# Side chains at a nanobody interface

A tyrosine on the helical face of this target offers both an aromatic ring to lean on and a hydroxyl for hydrogen bonding. It belongs to a putative plasmid stabilization system protein from Treponema primitia, and our binder is a nanobody that covers this face and a neighboring strand.

Target sequence: MRKIIWAKHGENAFDNILKYIIENSGSINASKVYDEIIGKIELLKSERVTTRKSQELLEIGINDVFEINVKPWKIYYKILNNNKLISIQYILDTRRNIEEVLLNLVIENKI

Starting nanobody: DVQLVESGGGLVQPGGSLRLSCAASESIISIHSMAWYRQGPGEQRELVAVILKDGIIMYADSVKGRFTISRDNAKNMVYLLMSNLRPEDTAVYYCNRKWEDPWGQGTQVTVSS

Co-folded model of the target and the binder:
Amino acid sequence: MRKIIWAKHGENAFDNILKYIIENSGSINASKVYDEIIGKIELLKSERVTTRKSQELLEIGINDVFEINVKPWKIYYKILNNNKLISIQYILDTRRNIEEVLLNLVIENKI
Amino acid sequence: DVQLVESGGGLVQPGGSLRLSCAASESIISIHSMAWYRQGPGEQRELVAVILKDGIIMYADSVKGRFTISRDNAKNMVYLLMSNLRPEDTAVYYCNRKWEDPWGQGTQVTVSS
């Protein structure tokens, strides 16, 4: 099975999502979103699971980032250590402009 | 790699209290979000409480108002104070960052008359 780790900006993105939900919807809803996101990340522990690469990142020359969805969130990850490690790179609210957010992350060396 | 060691579990009667402790092998408690999870018999591991690195706290609905998560950055410790315990709180309790490998051994909490 693959191991799960978090890149710095992925950890921060998840924290920011939880803070936002706590402030606007409360702790109970935040814990539900936490469980949904972790549940999807847990699927990535299987070495046989493959999701699509990010088309938006491919278009700007980044070809090693995969995506998995848990509405309304999109989780970006890399597969490292010869298919044995998942590094969570970022979590994005798809109700925002995805292309703009991803471009800014690339410009800032956050992904 | 950081090692996390849970302790403080035991057998208590309903309505009782326990304080769980989580010791980290490195000084990482102040720079990461920390959480408690639990796994009941035949159940999946589930979230109990989170303390974000900036101090914001989140609880699962089932424990809100009864459990308190806290941390001591100087001692590199995370705590879970459990009050008004119920039989359904019986589980192995784990501390972790964000569901990150590896996991500790956990500490058993058993609530029964």

Numbering is sequential along each chain and follows no antibody scheme. Every structure and outcome here is a computed prediction, not a laboratory measurement. Each variant is built on the best design so far, the incumbent, and compared with it. All substitutions are in the binder.

## A to L at position 35, M to L at position 58

Binder A35 grazes that tyrosine, target Y34, while M58 in CDR2 spreads across target L18, I22, S27, A30, S31 and Y34. In the model, the change seems to hurt. L35 still only grazes the target, and L58 keeps just I22, S27 and A30. Reduced coverage may contribute, though neither substitution is tested alone.

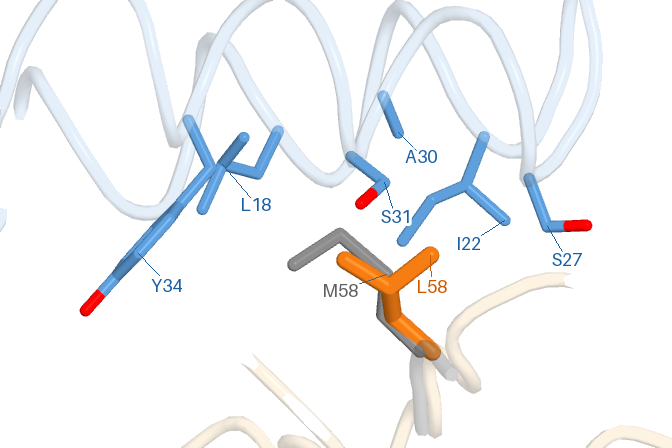
M to L at position 58 beside target L18, I22 and Y34, with the old side chain gray, the new one orange and target residues blue. In every panel, a dashed line is a polar contact in that particular model; the discussion ignores those that don't recur across predictions.

## L to S at position 52

Binder L52 rests against target D15 and K19. With serine here, the binder is predicted to bind far less tightly. S52 makes no lasting contact, and neighboring binder D54 loses its salt bridge to target K19. Leucine probably supplies nonpolar bulk that serine is too short to replace.

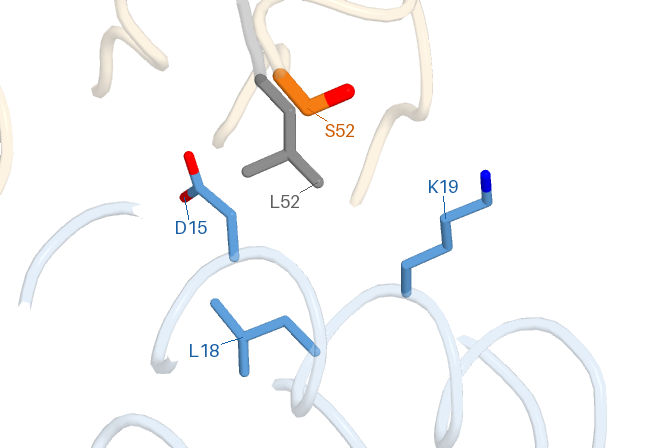
L to S at position 52, with target D15, L18 and K19.

## L to K at position 52, D to E at position 54, Y to R at position 59

Binder L52 touches target D15 and K19, D54 pairs with that lysine, and the Y59 backbone hydrogen-bonds to target S27. Applied to the incumbent, these substitutions strongly disfavor predicted binding. The model cannot place the variant reliably. A lysine beside target K19 might be repelled, but that is conjecture.

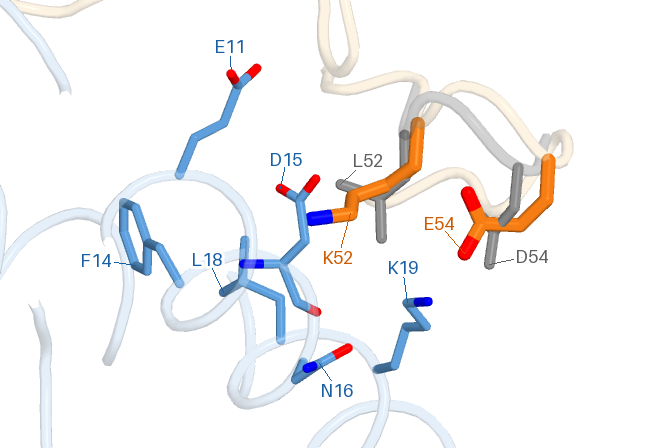
L to K at position 52 and D to E at position 54, laid onto the incumbent's pose near target D15 and K19.

## S to K at position 33, K to F at position 98

Binder S33 hydrogen-bonds to target E11 and D15. K98 in CDR3 lies against target W6, E11 and F14, with a backbone hydrogen bond to W6 and a salt bridge to D15. This variant's modelled engagement likely fades. K33 now pairs with D15, and F98 keeps the packing, but the original hydrogen bonds are gone, which may explain the decline.

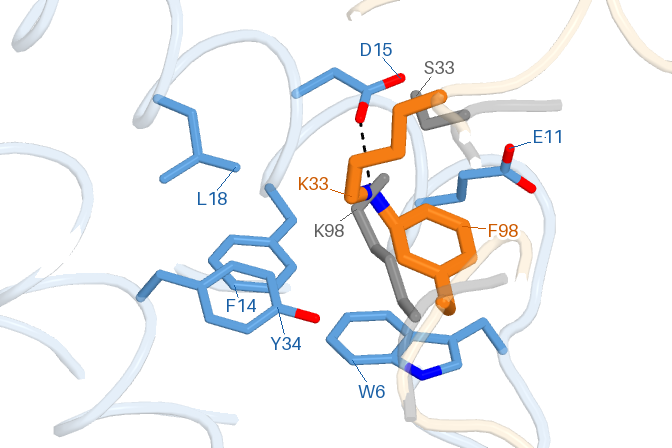
K to F at position 98 and S to K at position 33, with target W6, E11, F14 and D15.

## S to L at position 33, V to A at position 50, D to E at position 101

Binder S33 bonds to target E11 and D15, and V50 leans on target Y34. D101 touches target K3 and hydrogen-bonds to the backbone of I4. Against the incumbent, the prediction is far worse. No dependable pose emerges. Leucine cannot replace serine's hydroxyl and alanine offers less surface, but the effects cannot be separated.

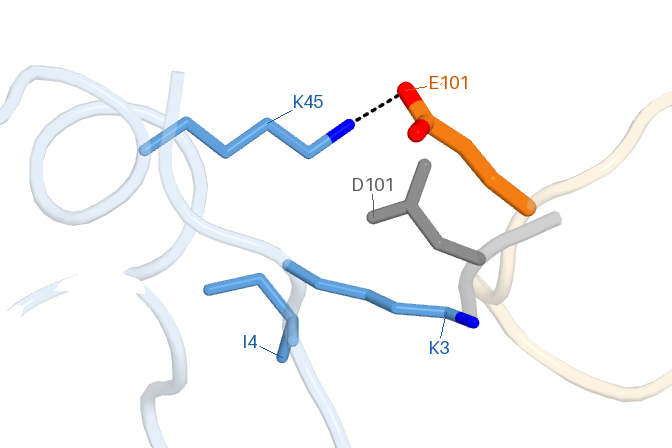
D to E at position 101, with target K3, I4 and K45.

## V to H at position 50, W to V at position 99

Binder V50 meets target Y34, while W99 covers target I38 and hydrogen-bonds to E42. The change seems to hurt predicted binding. H50 and V99 keep the packing partners, but valine has no side-chain donor for E42, a plausible cost.

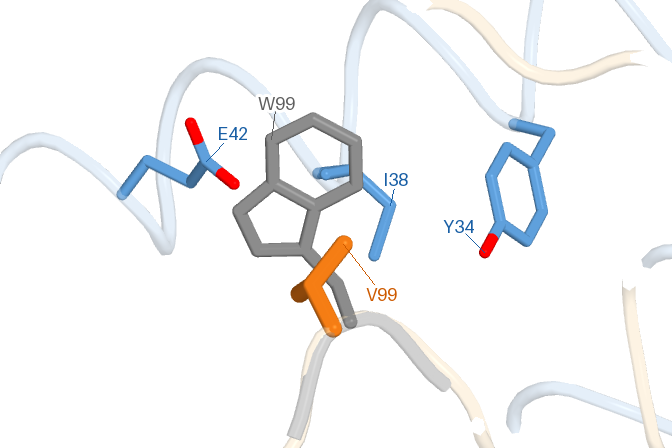
W to V at position 99, with target Y34, I38 and E42.

## I to D at position 31, K to Y at position 98, W to Y at position 99

Binder I31 has no regular partner. K98 contacts target W6, E11, F14 and D15, and W99 contacts I38 and E42. With these substitutions, the binder is predicted to bind more tightly, and the variant becomes the incumbent.

D31 also lacks a partner. Y98 hydrogen-bonds to target D15 and extends its packing to L18 and Y34, while Y99 both presses against and bonds to E42. Binder K53 gains a salt bridge to target D15. Tyrosine's ring and hydroxyl plausibly suit this mixed nonpolar and acidic surface, although the credit belongs to the group.

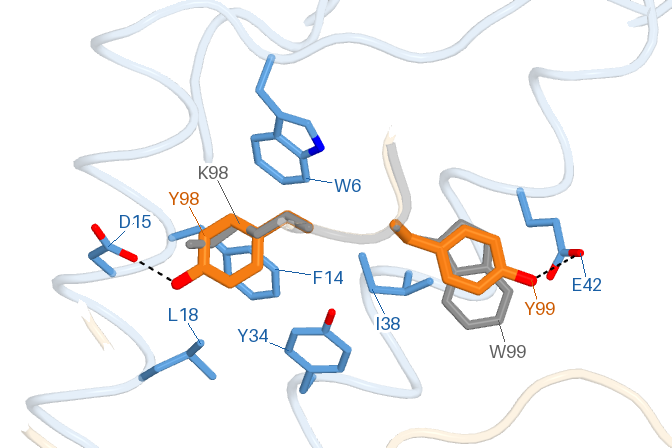
K to Y at position 98 and W to Y at position 99, with target W6, D15, I38 and E42.

## I to N at position 56, D to W at position 101

Binder I56 sits against target K19 and I22. D101 holds target K3 and I4 and, in this incumbent, forms a salt bridge with K45. Together, the substitutions disfavor binding in the model. N56 merely brushes the helix, and W101 loses hold of the target. Both nonpolar packing and strand pairing appear to suffer.

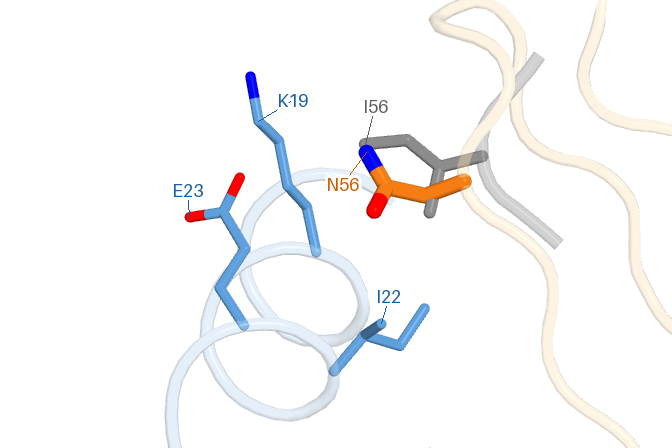
I to N at position 56, with target K19, I22 and E23.

## M to Q at position 58, D to F at position 101

Binder M58 covers the patch around target L18, I22 and A30, and D101 contacts target K3, I4 and K45. Predicted engagement likely fades sharply. The model settles on no clear arrangement. An amide may suit that largely nonpolar patch poorly, and a large ring may disturb the strand pairing.

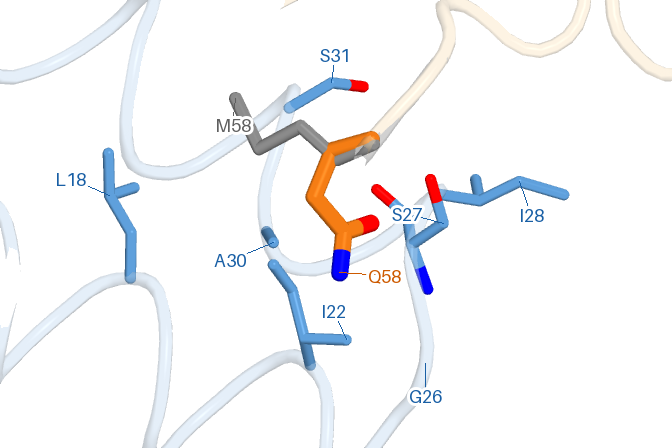
M to Q at position 58, laid onto the incumbent's pose near target L18, I22 and A30.

## M to R at position 58, Y to F at position 98, Y to P at position 99

Binder M58 occupies the patch around target I22, while Y98 and Y99 hydrogen-bond to target D15 and E42, respectively. The computed result is far worse than the incumbent's. The placement is uncertain, so we can only note the chemistry: a charge enters a nonpolar patch, both hydroxyls vanish, and proline constrains the loop.

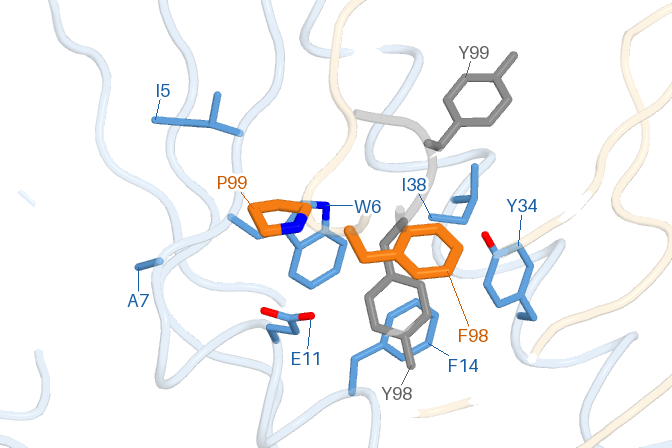
Y to F at position 98 and Y to P at position 99, laid onto the incumbent's pose near target W6, F14 and I38.

## S to T at position 33, I to T at position 57

Binder S33 hydrogen-bonds to target D15, and I57 skims target I22. The change seems to do little in the model, so the incumbent stays. T33 preserves the bond and T57 remains peripheral. Threonine's hydroxyl can apparently stand in for serine's.

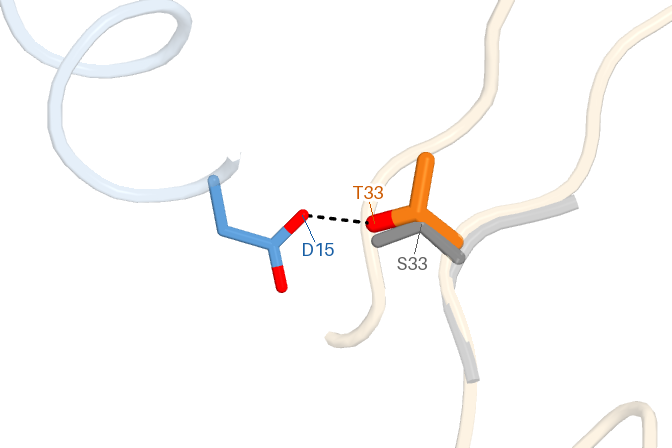
S to T at position 33, with target D15.

## S to D at position 33, Y to Q at position 98, Y to G at position 99

Binder S33 and Y98 both bond to target D15, and the rings of Y98 and Y99 cover target W6 and I38, among others. With these substitutions, the binder is expected to bind far less tightly. No trustworthy pose results. Both rings are lost, and D33 would probably face a like charge in target D15.

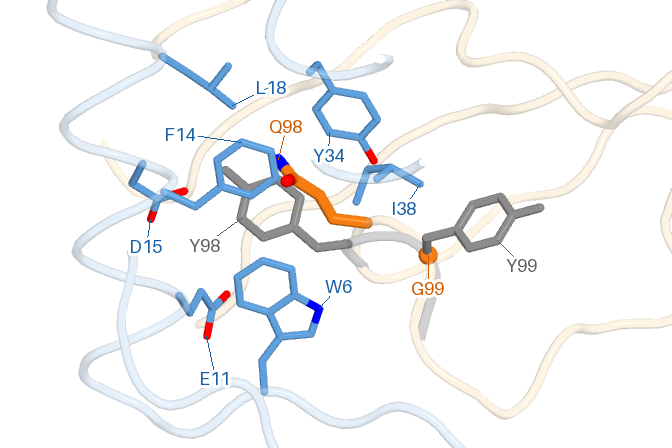
Y to Q at position 98 and Y to G at position 99, laid onto the incumbent's pose near target W6, D15 and I38.

## H to S at position 32, M to I at position 58

Binder H32 touches and hydrogen-bonds to target E11, while M58 spans target L18, I22, S27, A30, S31 and Y34. Applied to the incumbent, this pair favors predicted binding and is carried forward.

S32 makes no lasting contact, and I58 keeps L18, I22, A30 and S31. Binder L52 gains target L18, while Y98 loses L18 and F14. The contacts do not explain the gain, and they caution against blaming the earlier leucine result on coverage alone. Isoleucine's branched shape may fit well, or S32 may help indirectly.

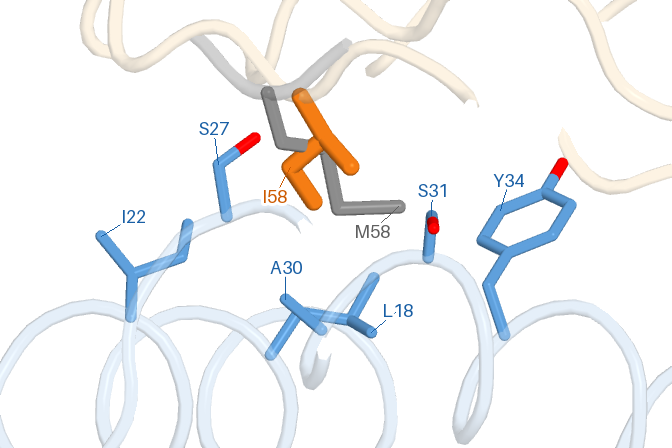
M to I at position 58, with target L18, I22, A30 and S31.

## S to G at position 33, L to M at position 52, I to P at position 58

Binder S33 bonds to target D15, L52 lies on target L18 and K19, and I58 covers L18, I22, A30 and S31. The variant's modelled engagement likely drops steeply. M52 keeps its packing, but G33 loses D15, P58 loses L18, and binder Y59 no longer bonds to target S27. Proline may distort the local backbone, compounding the missing hydroxyl.

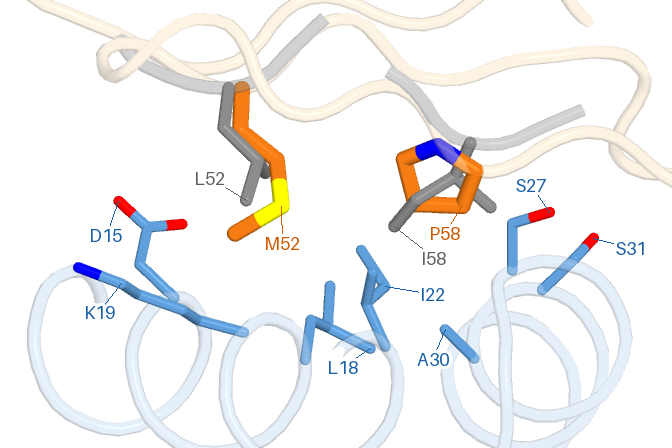
I to P at position 58 and L to M at position 52, with target L18, K19 and I22.

## I to L at position 56, Y to H at position 98

Binder I56 touches target K19 and I22. Y98 rests on target W6, E11 and D15, hydrogen-bonding to W6 and D15. The prediction is about level with the incumbent, which stays. L56 keeps the same partners and H98 keeps both hydrogen bonds, though binder R97 loses its salt bridge to target E11. A level result can hide opposing effects.

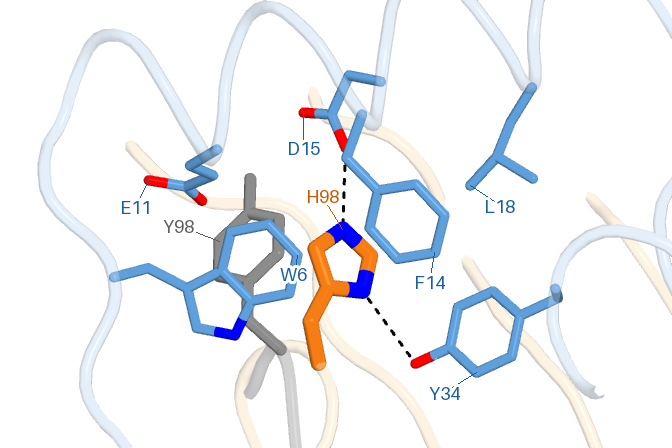
Y to H at position 98, with target W6, E11, F14 and D15.

## Y to H at position 59

Binder Y59 hydrogen-bonds to target S27 through its backbone. The substitution seems to leave predicted binding about the same and is not kept. H59 makes the same bond, presumably because it does not involve the side chain.

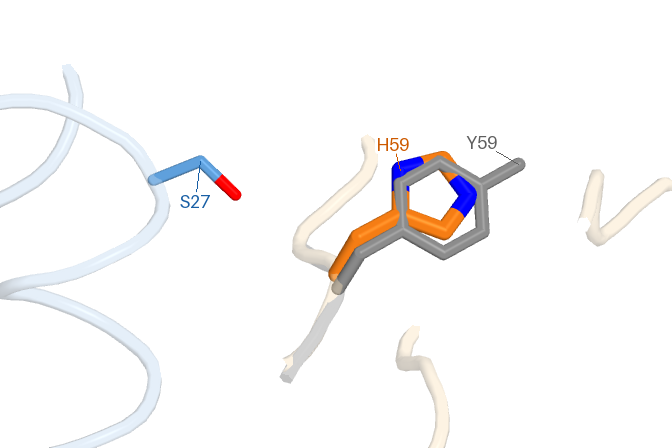
Y to H at position 59, with target S27.

## Y to K at position 98, D to Q at position 101

Binder Y98 contacts target W6, E11 and D15, and D101 runs alongside target K3 and I4. With these substitutions, the binder is predicted to bind about as tightly, and the incumbent stays. K98 forms a salt bridge with D15, and Q101 keeps the hydrogen bonds to I4. This suggests that neither a ring at 98 nor a charge at 101 is essential.

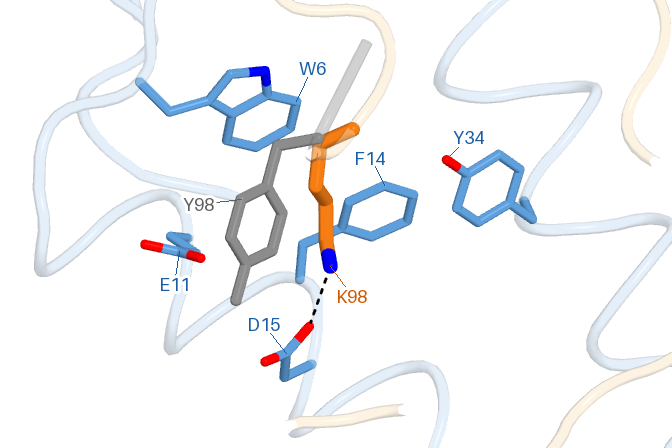
Y to K at position 98, with target W6, F14 and D15.

## Y to G at position 98, Y to W at position 99

Binder Y98 lies on target W6, E11 and D15, and Y99 on I38 and E42. Applied to the incumbent, the pair disfavors modelled binding. W99 still covers I38 and bonds to E42, but G98 retains only the backbone bond to W6. The missing side chain is the likelier cause.

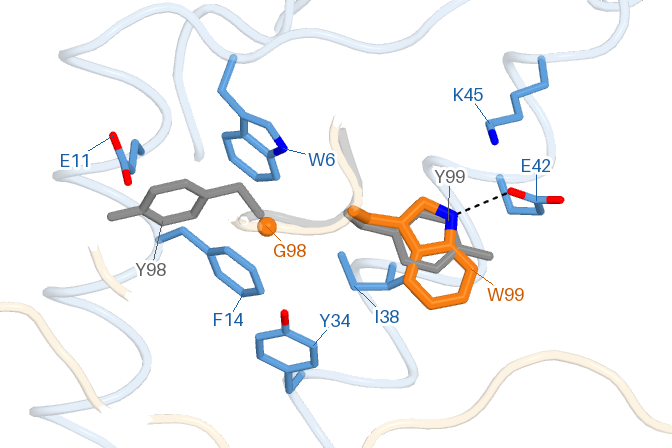
Y to W at position 99 and Y to G at position 98, with target W6, F14, I38 and E42.

## I to L at position 56

Binder I56 lies against target K19 and I22. The variant's predicted engagement likely intensifies, and it becomes the incumbent. L56 has the same partners, so the contacts alone do not explain the gain; its different branching may fit the helix more closely. In hindsight, H98 may have cancelled this benefit in the earlier pairing.

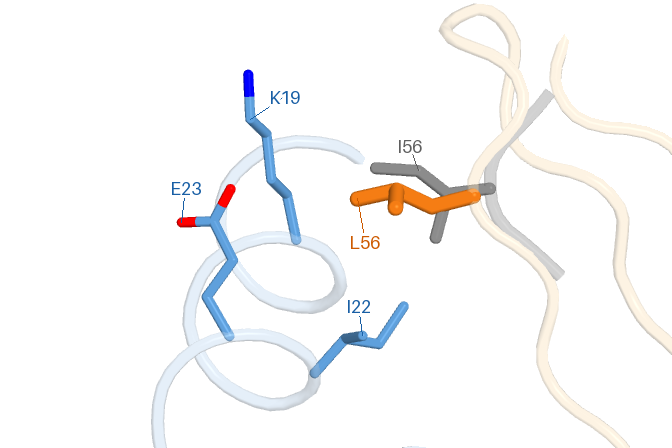
I to L at position 56, with target K19, I22 and E23.

## The final design and what the target asks of a binder

The last incumbent is the best design overall, with a confidently modelled interface and far better predicted binding than the start. It carries D31, S32, L56, I58, Y98 and Y99, and its D31 now forms a salt bridge with target K8.

Final nanobody: DVQLVESGGGLVQPGGSLRLSCAASESIISDSSMAWYRQGPGEQRELVAVILKDGLIIYADSVKGRFTISRDNAKNMVYLLMSNLRPEDTAVYYCNRYYEDPWGQGTQVTVSS

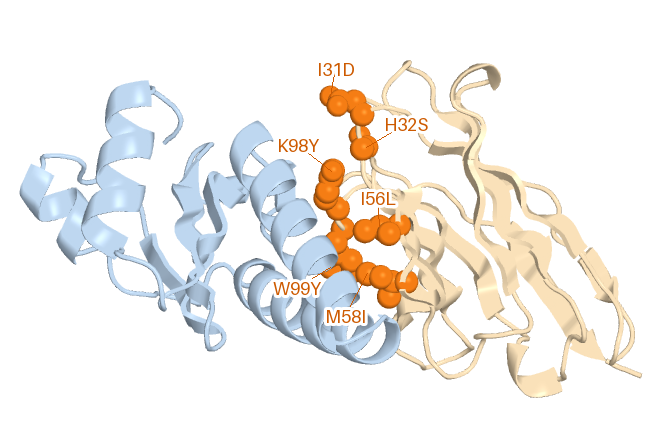
The final complex, with the target pale blue, the binder pale orange and side chains that differ from the start as orange spheres.

The predictions favor aliphatic side chains in CDR2, over target L18, K19, I22 and A30: leucine at binder positions 52 and 56, and isoleucine at 58. Binder Y37, L47 and V50 surround target Y34, although their individual importance is untested.

Around the acidic residues, the predictions favor hydrogen-bond donors. Target D15 is served by serine or threonine at binder position 33 and by a substantial side chain at 98, with tyrosine retained and lysine tolerated. Target I38 and E42 suit an aromatic donor at 99. Binder D54 and R97 pair with target K19 and E11, while aspartate or glutamine at 101 maintains the pairing with target I4.

The clearest thing to avoid is a small polar residue at binder position 52. On the weaker evidence of combined substitutions, the predictions also discourage polar residues at 56 and 58, losing the hydroxyl at 33, glycine or proline at 58, 98 or 99 where tried, and large rings at 101.